The surface this binder covers is mostly helical, a patch of aliphatic and aromatic side chains mixed with charged and polar ones. It belongs to a YCII-related domain-containing protein from Pantoea.

Target sequence: MLFAVRFYDRADRADIRKIYMDAHLQWLESVRSGVLIAGSLREHATAHPDGALWIVEAESKEAVETLLKQDPFWQVGLRHNVDIRLWSKAFDSPVTL

The starting design is an 81-residue minibinder: MSNREKFEKILRELLEAVKNDLKKAKTEKEAEELREDFINAGKVGEKYYPYPGAEEKRKEYEKELDKIVKLYKKLIRKRNN

A model of the two together, with the target as the first chain:
């Protein structure tokens, strides 16, 4: 199954995001078999990131929850909230970015 | 960078971030929360960049922060009295 995972970050944590970015990216690399697309979100081009969007392949919503809690960003309290929804491709062709 | 270099960079940057937030703390409770946040974040950094002696290095930074937090708690008490 594919899930869209939408993170909402704490507004006052820009320092901790910077400090843990390398740990976060290293962890993301280790789980790339499940976290198929990852990226930050911002309101406009010059804004600081305020969240993230992932596309995750997993057996259940509970498996997604277990996975995301391993993220250094989750563990240091950057993520204020998360929304997890089933996701479907509109087209059958592979997604490339 | 080695795990030692990565983790010690995290500790330095965390300490600076907490020190800047301590300047803004208005209550002793706020200062204590900042100390606790440092301890938690330091343990996370240690988990991701382990090396022999990482715990000792983290505790060195915690001891330094304890001195700083005690100073700010005293200043807060003076302002509130």
């Amino acid at each position: 199954m594919l899930f869209a995972v939408r993170f909402y970050d704490r507004a006052d944590r820009a320092d901790i995001r910077k400090i843990y970015m390398d740990a976060h990216l290293q962890w993301l690399e280790s789980v790339r078999s499940g976290v198929l697309i990852a990226g930050s979100l911002r309101e406009h081009a010059t804004a600081h990131p305020d969240g993230a969007l992932w596309i995750v392949e997993a057996e259940s919503k509970e498996a997604v929850e277990t996975l995301l809690k391993q993220d250094p960003f989750w563990q240091v309290g950057l993520r204020h909230n998360v929304d997890i929804r089933l996701w479907s491709k509109a087209f059958d062709s592979p997604v490339t970015l | 960078m080695s795990n030692r270099e990565k983790f010690e960079k995290i500790l330095r940057e965390l300490l600076e971030a907490v020190k800047n937030d301590l300047k803004k703390a208005k209550t002793e409770k706020e200062a204590e929360e900042l100390r606790e946040d440092f301890i938690n974040a330091g343990k996370v950094g240690e988990k991701y960049y382990p090396y022999p002696g990482a715990e000792e290095k983290r505790k060195e930074y915690e001891k330094e922060l304890d001195k700083i937090v005690k100073l700010y708690k005293k200043l807060i008490r003076k302002r509130n009295n």

The binder's first helix lies against target Asp15, Ile19 and Tyr20. Its second helix and the following loop reach target Tyr20, Ala23, Trp27, Gln70, Pro72, Gln75 and Val76. Every structure and every verdict on binding here comes from computation, not experiment.

Each variant is made from, and compared with, the working design, meaning the best so far. Residues belong to the binder unless marked as the target's.

## Leu14 to Val

Problem: Leu14, in the first helix, rests against target Ile19 and Tyr20. Is Leu14 to Val neutral for predicted binding?

Solution: No, it is detrimental, and leucine stays. Valine reaches the same partners, but its shorter side chain may fill the space less well.

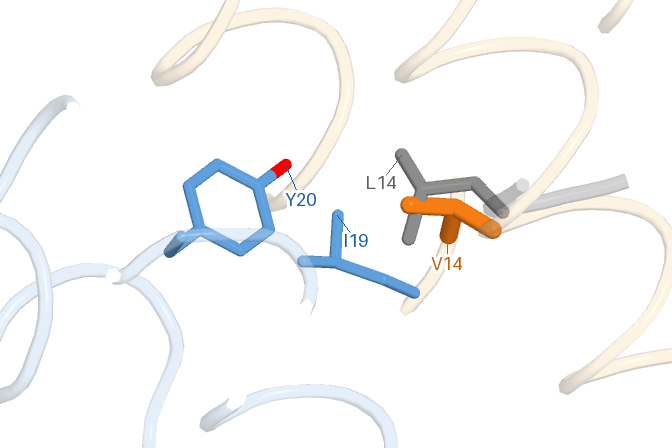
Leu14 to Val, with the old side chain in gray, the new in orange, and target Ile19 and Tyr20 in blue. The close-ups each come from a single predicted structure, whose polar contacts are dashed; the discussion ignores those that don't recur across predictions.

## Leu14 to Ile

Problem: Should we expect Leu14 to Ile, beside the same target Ile19 and Tyr20, to leave binding intact or change it?

Solution: Predicted binding changes greatly for the worse. Both contacts persist, so the partners alone do not explain it. Isoleucine, like valine, branches next to the backbone, which may fit poorly here.

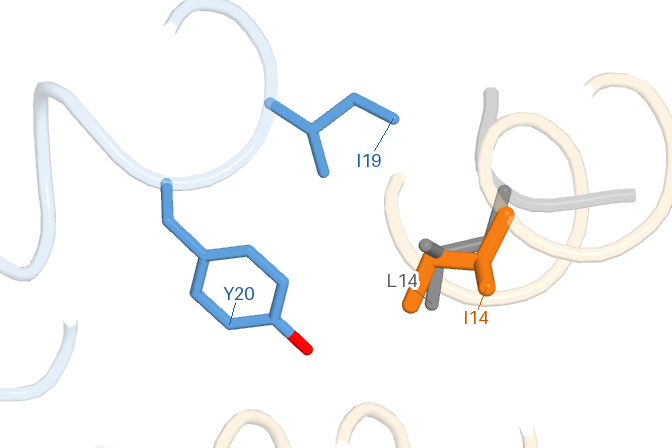
Leu14 to Ile beside target Ile19 and Tyr20.

## Val44 to Ile

Problem: Val44, in the second helix, nestles among target Tyr20, Pro72, Gln75 and Val76. Is Val44 to Ile tolerated without loss of predicted affinity?

Solution: No, modelled affinity is lost. Isoleucine keeps only target Gln75 and Val76, suggesting that its extra carbon prevents it from seating as valine does.

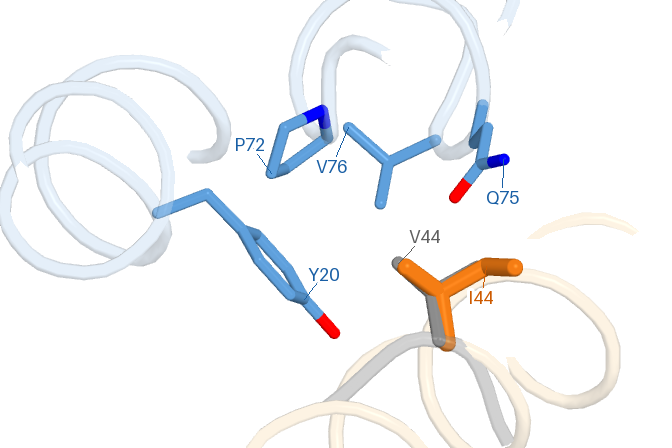
Val44 to Ile with target Tyr20, Pro72, Gln75 and Val76.

## Val44 to Gln

Problem: Val44 to Gln puts an amide among those same target residues. Could you say whether it favors predicted binding?

Solution: It is strongly unfavorable. Glutamine retains only target Tyr20, the binder shifts, and Tyr48 and Tyr49 lose their hydrogen bonds to the target backbone. A long polar side chain probably suits this compact, largely nonpolar site badly.

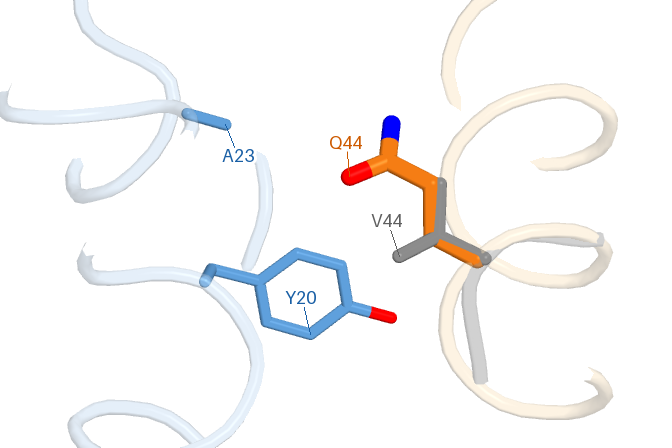
Val44 to Gln near target Tyr20 and Ala23, with the old binder laid onto the new pose.

## Gly45 to Leu

Problem: Gly45, in the second helix, just grazes target Tyr20. Is Gly45 to Leu neutral as far as modelled binding goes?

Solution: No, it is highly detrimental, and the binder can no longer be placed reliably. Glycine may allow a close approach that a bulky side chain blocks.

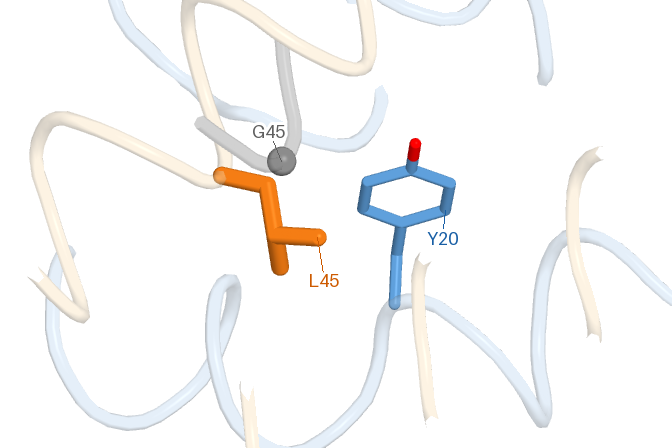
Gly45 to Leu beside target Tyr20.

## Leu14 to Lys

Problem: Leu14 to Lys brings a positive charge to where leucine meets target Ile19 and Tyr20. Should we expect binding to hold or change?

Solution: It is predicted to become far worse. No dependable arrangement of the complex emerges, so the new contacts are unknown, but burying a charge is plausibly costly.

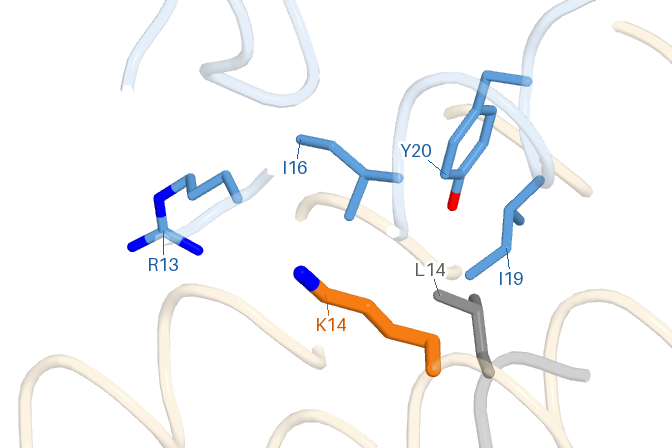
Leu14 to Lys with target Arg13, Ile16, Ile19 and Tyr20.

## Ala41 to Met

Problem: Ala41, in the second helix, touches target Tyr20 and hydrogen-bonds to it through the binder's backbone. Is Ala41 to Met tolerated without loss of predicted affinity?

Solution: Yes, and computed affinity even improves greatly, so Met41 enters the working design. It keeps the hydrogen bond and reaches target Ile16 and Val76, probably covering nonpolar surface that alanine cannot. This appears to outweigh a looser first helix, where Leu14 eases off target Ile19 and Ala17 off target Asp15.

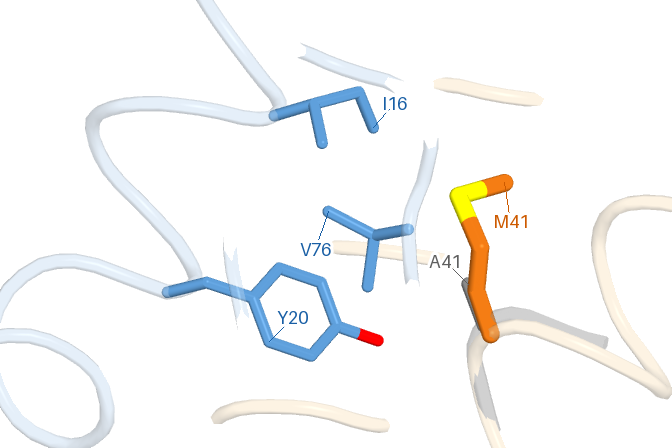
Ala41 to Met among target Ile16, Tyr20 and Val76.

## Glu13 to Asp

Problem: Glu13, in the first helix, leans on target Ile19. Would you call Glu13 to Asp favorable for predicted binding?

Solution: It is about neutral and is not kept. Aspartate still touches target Ile19, so the extra length of glutamate seems unnecessary.

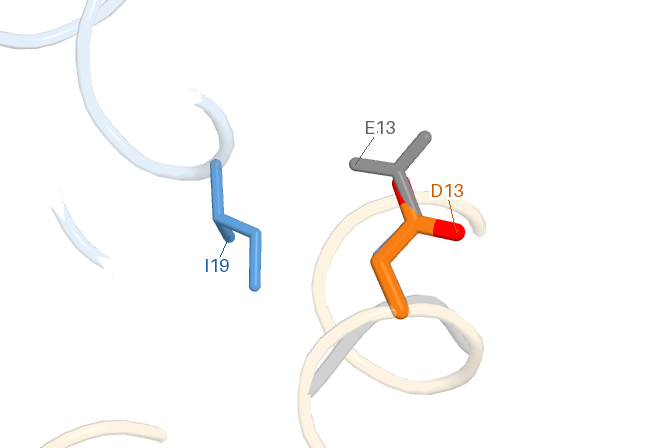
Glu13 to Asp beside target Ile19.

## Thr27 to Ser

Problem: Thr27 sits in a loop and makes no lasting contact with the target. Is Thr27 to Ser neutral for computed binding?

Solution: Yes, essentially neutral, and threonine stays. Serine also lies clear of the target, which likely explains the indifference.

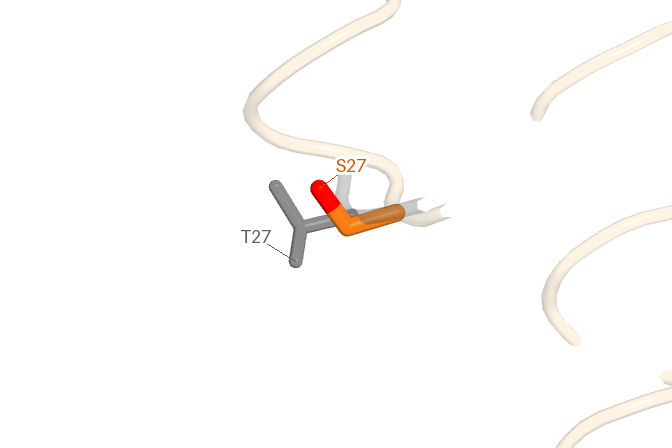
Thr27 to Ser, with no target residue near enough to draw.

## Lys47 to Asn

Problem: Lys47, in the second helix, brushes target Gln75. Should we expect Lys47 to Asn to leave binding intact or change it?

Solution: Predicted binding stays roughly intact, and lysine is retained. Asparagine has no persistent partner on the target, suggesting that the light contact contributes little in this design.

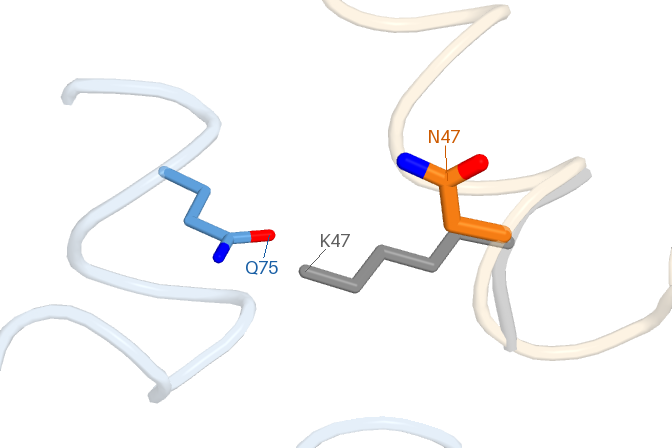
Lys47 to Asn near target Gln75.

## Lys29 to Glu

Problem: Lys29, in the second helix, lies outside the interface. Is the charge reversal Lys29 to Glu tolerated without loss of modelled affinity?

Solution: Yes, with predicted affinity about unchanged, and it is not adopted. Glutamate does not engage the target either, so this charge is probably too remote to matter.

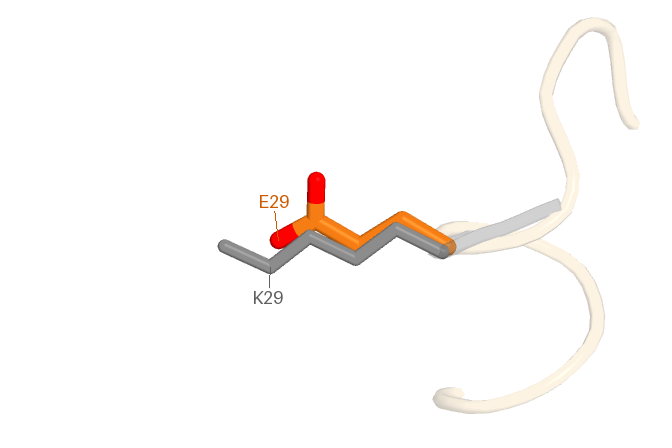
Lys29 to Glu, with no target residue close enough to show.

## Ile10 to Val

Problem: Ile10, in the first helix, lies against target Ile19 and Tyr20. Could you say whether Ile10 to Val favors predicted binding?

Solution: It neither helps nor harms appreciably, and isoleucine stays. Valine holds both contacts, while Tyr49 gains a hydrogen bond to target Asp22. A slightly smaller branched side chain apparently suffices.

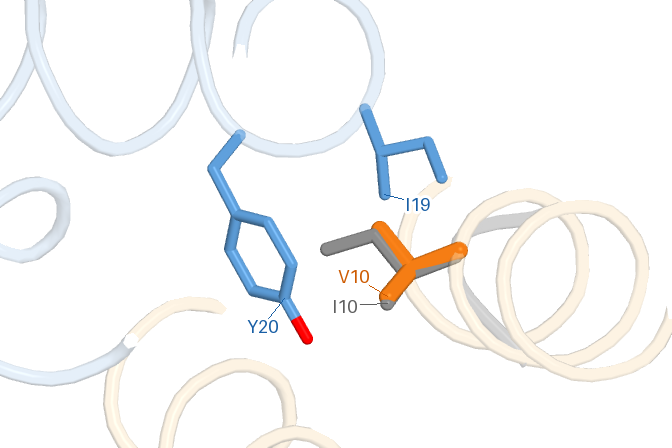
Ile10 to Val beside target Ile19 and Tyr20.

## Leu14 to Met

Problem: With Met41 present, Leu14 only skims target Ile16, Ile19 and Tyr20. Is Leu14 to Met neutral for predicted binding?

Solution: No, it is very detrimental. Yet methionine settles against target Ile19 and Tyr20, and Asp37 gains a salt bridge to target Arg13. These contacts do not account for the loss.

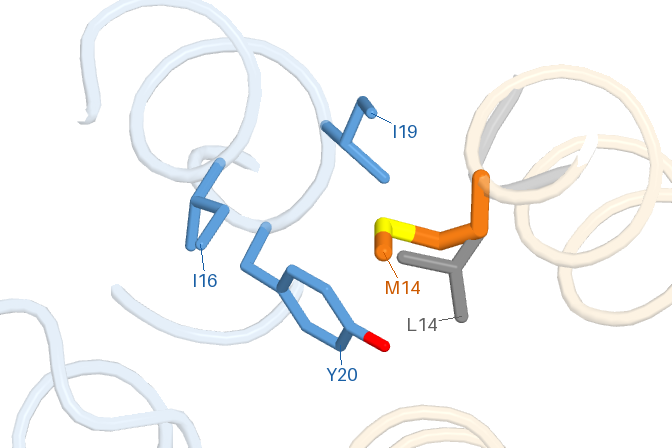
Leu14 to Met with target Ile16, Ile19 and Tyr20.

## Val44 to Ser

Problem: Val44 still meets target Tyr20, Pro72, Gln75 and Val76. Should we expect Val44 to Ser to preserve binding or alter it?

Solution: Modelled binding becomes much worse. Serine makes only glancing contact with target Tyr20, Gln75 and Val76, and Tyr48 comes away from target Trp27. Taken with isoleucine and glutamine, this suggests a need for both valine's size and its nonpolar character.

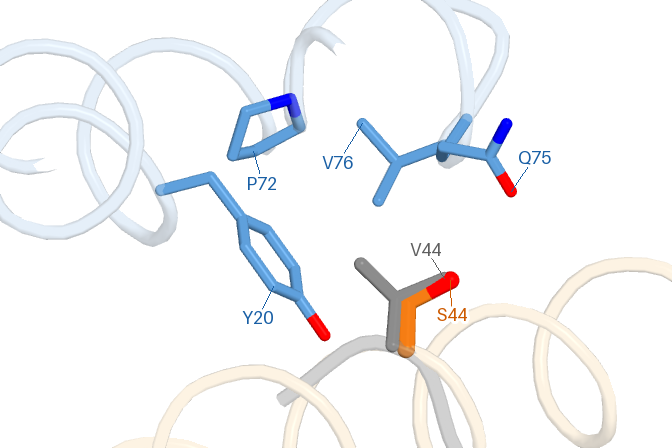
Val44 to Ser among target Tyr20, Pro72, Gln75 and Val76.

## Leu14 to Arg

Problem: Leu14 remains in light contact with target Ile16, Ile19 and Tyr20. Is Leu14 to Arg tolerated without loss of predicted affinity?

Solution: No, computed affinity falls sharply. Arginine merely grazes target Asp15, Ile16 and Ile19. Despite gains elsewhere, Glu13 leaves target Ile19 and Tyr48 loses its hydrogen bond to target Gln70. Since nonpolar replacements also fare badly, leucine's particular shape probably matters.

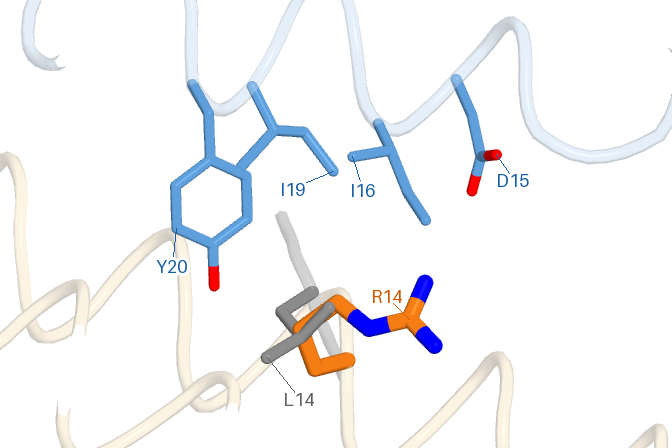
Leu14 to Arg with target Asp15, Ile16, Ile19 and Tyr20.

## Tyr48 to Phe

Problem: Tyr48, in the second helix, contacts target Ala23, Trp27 and Pro72 and hydrogen-bonds to the backbone of target Gln70. Would you call Tyr48 to Phe, which removes the hydroxyl, favorable for predicted binding?

Solution: Yes, it is favorable, and Phe48 joins the working design. The hydrogen bond is gone, and the ring lies against target Trp27, Pro72 and Gln75. Lys47 gains a hydrogen bond to target Gln75, while Val44 parts from target Tyr20. Without its polar tether, the ring may be freer to settle on nonpolar surface.

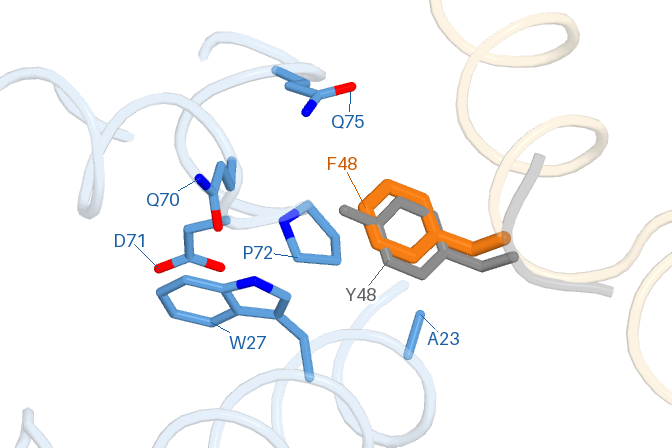
Tyr48 to Phe with target Ala23, Trp27, Gln70, Asp71, Pro72 and Gln75.

## Asp21 to Ser

Problem: Asp21, in the first helix, has no stable contact with the target. Is Asp21 to Ser neutral for modelled binding?

Solution: No, it is beneficial, and Ser21 is carried forward. Serine has no stable contact either, but Asp37 forms a salt bridge with target Arg13, Phe38 meets target Ile16, and Asn40 hydrogen-bonds to the backbone of target Gln75. Asp21 comes near target Asp15 in some earlier variants, so relief of charge repulsion is a possible, indirect explanation.

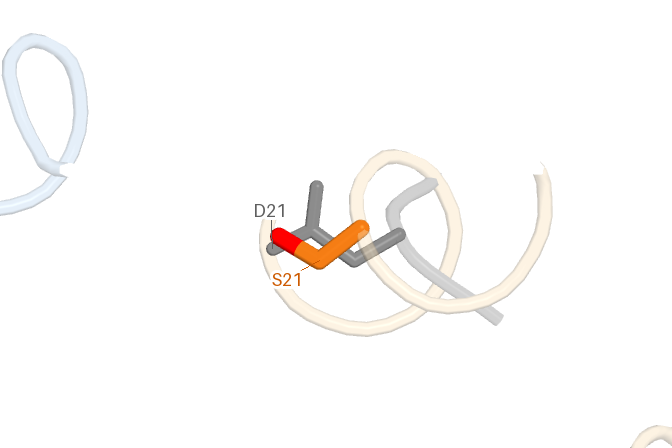
Asp21 to Ser, with no target residue near enough to draw.

## What this target wants

The best design overall combines Ala41 to Met, Tyr48 to Phe and Asp21 to Ser. Its interface is modelled with confidence, and it is predicted to bind far better than the starting design.

Final sequence: MSNREKFEKILRELLEAVKNSLKKAKTEKEAEELREDFINMGKVGEKFYPYPGAEEKRKEYEKELDKIVKLYKKLIRKRNN

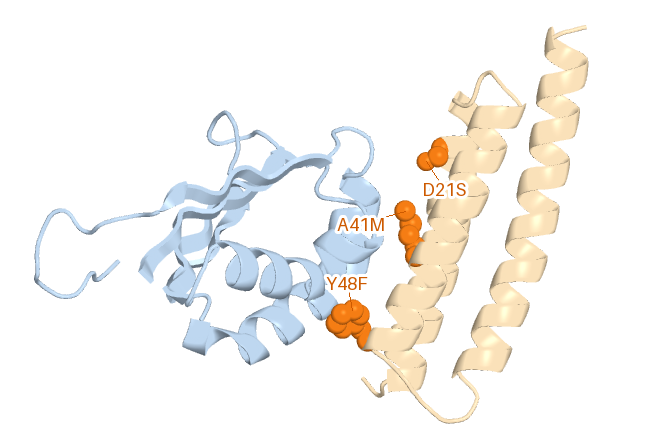
The final complex, with the target in pale blue, the binder in pale orange, and side chains that differ from the start as orange spheres.

The predictions favor a closely fitted nonpolar core. On the second helix, that means methionine's reach at position 41, toward target Ile16, Tyr20 and Val76, a compact valine at 44 against target Gln75 and Val76, and phenylalanine at 48 against target Trp27 and Pro72. On the first helix, positions 10 and 14 cover target Ile19 and Tyr20. Position 10 accepts isoleucine or valine, whereas 14 prefers leucine to every alternative tried.

Around this core, Asp37, Asn40, Lys47 and Tyr49 supply polar contacts, and uncharged serine is preferred to aspartate at 21. The replacements tried at 13, 27, 29 and 47 matter little.

The predictions disfavor leucine's bulk at Gly45, larger or polar side chains at 44, and charge or altered shape at 14. They also caution against judging by polar contacts alone: the salt bridge to target Arg13 appears in much poorer variants too, and Phe48 is favored despite giving up a hydrogen bond.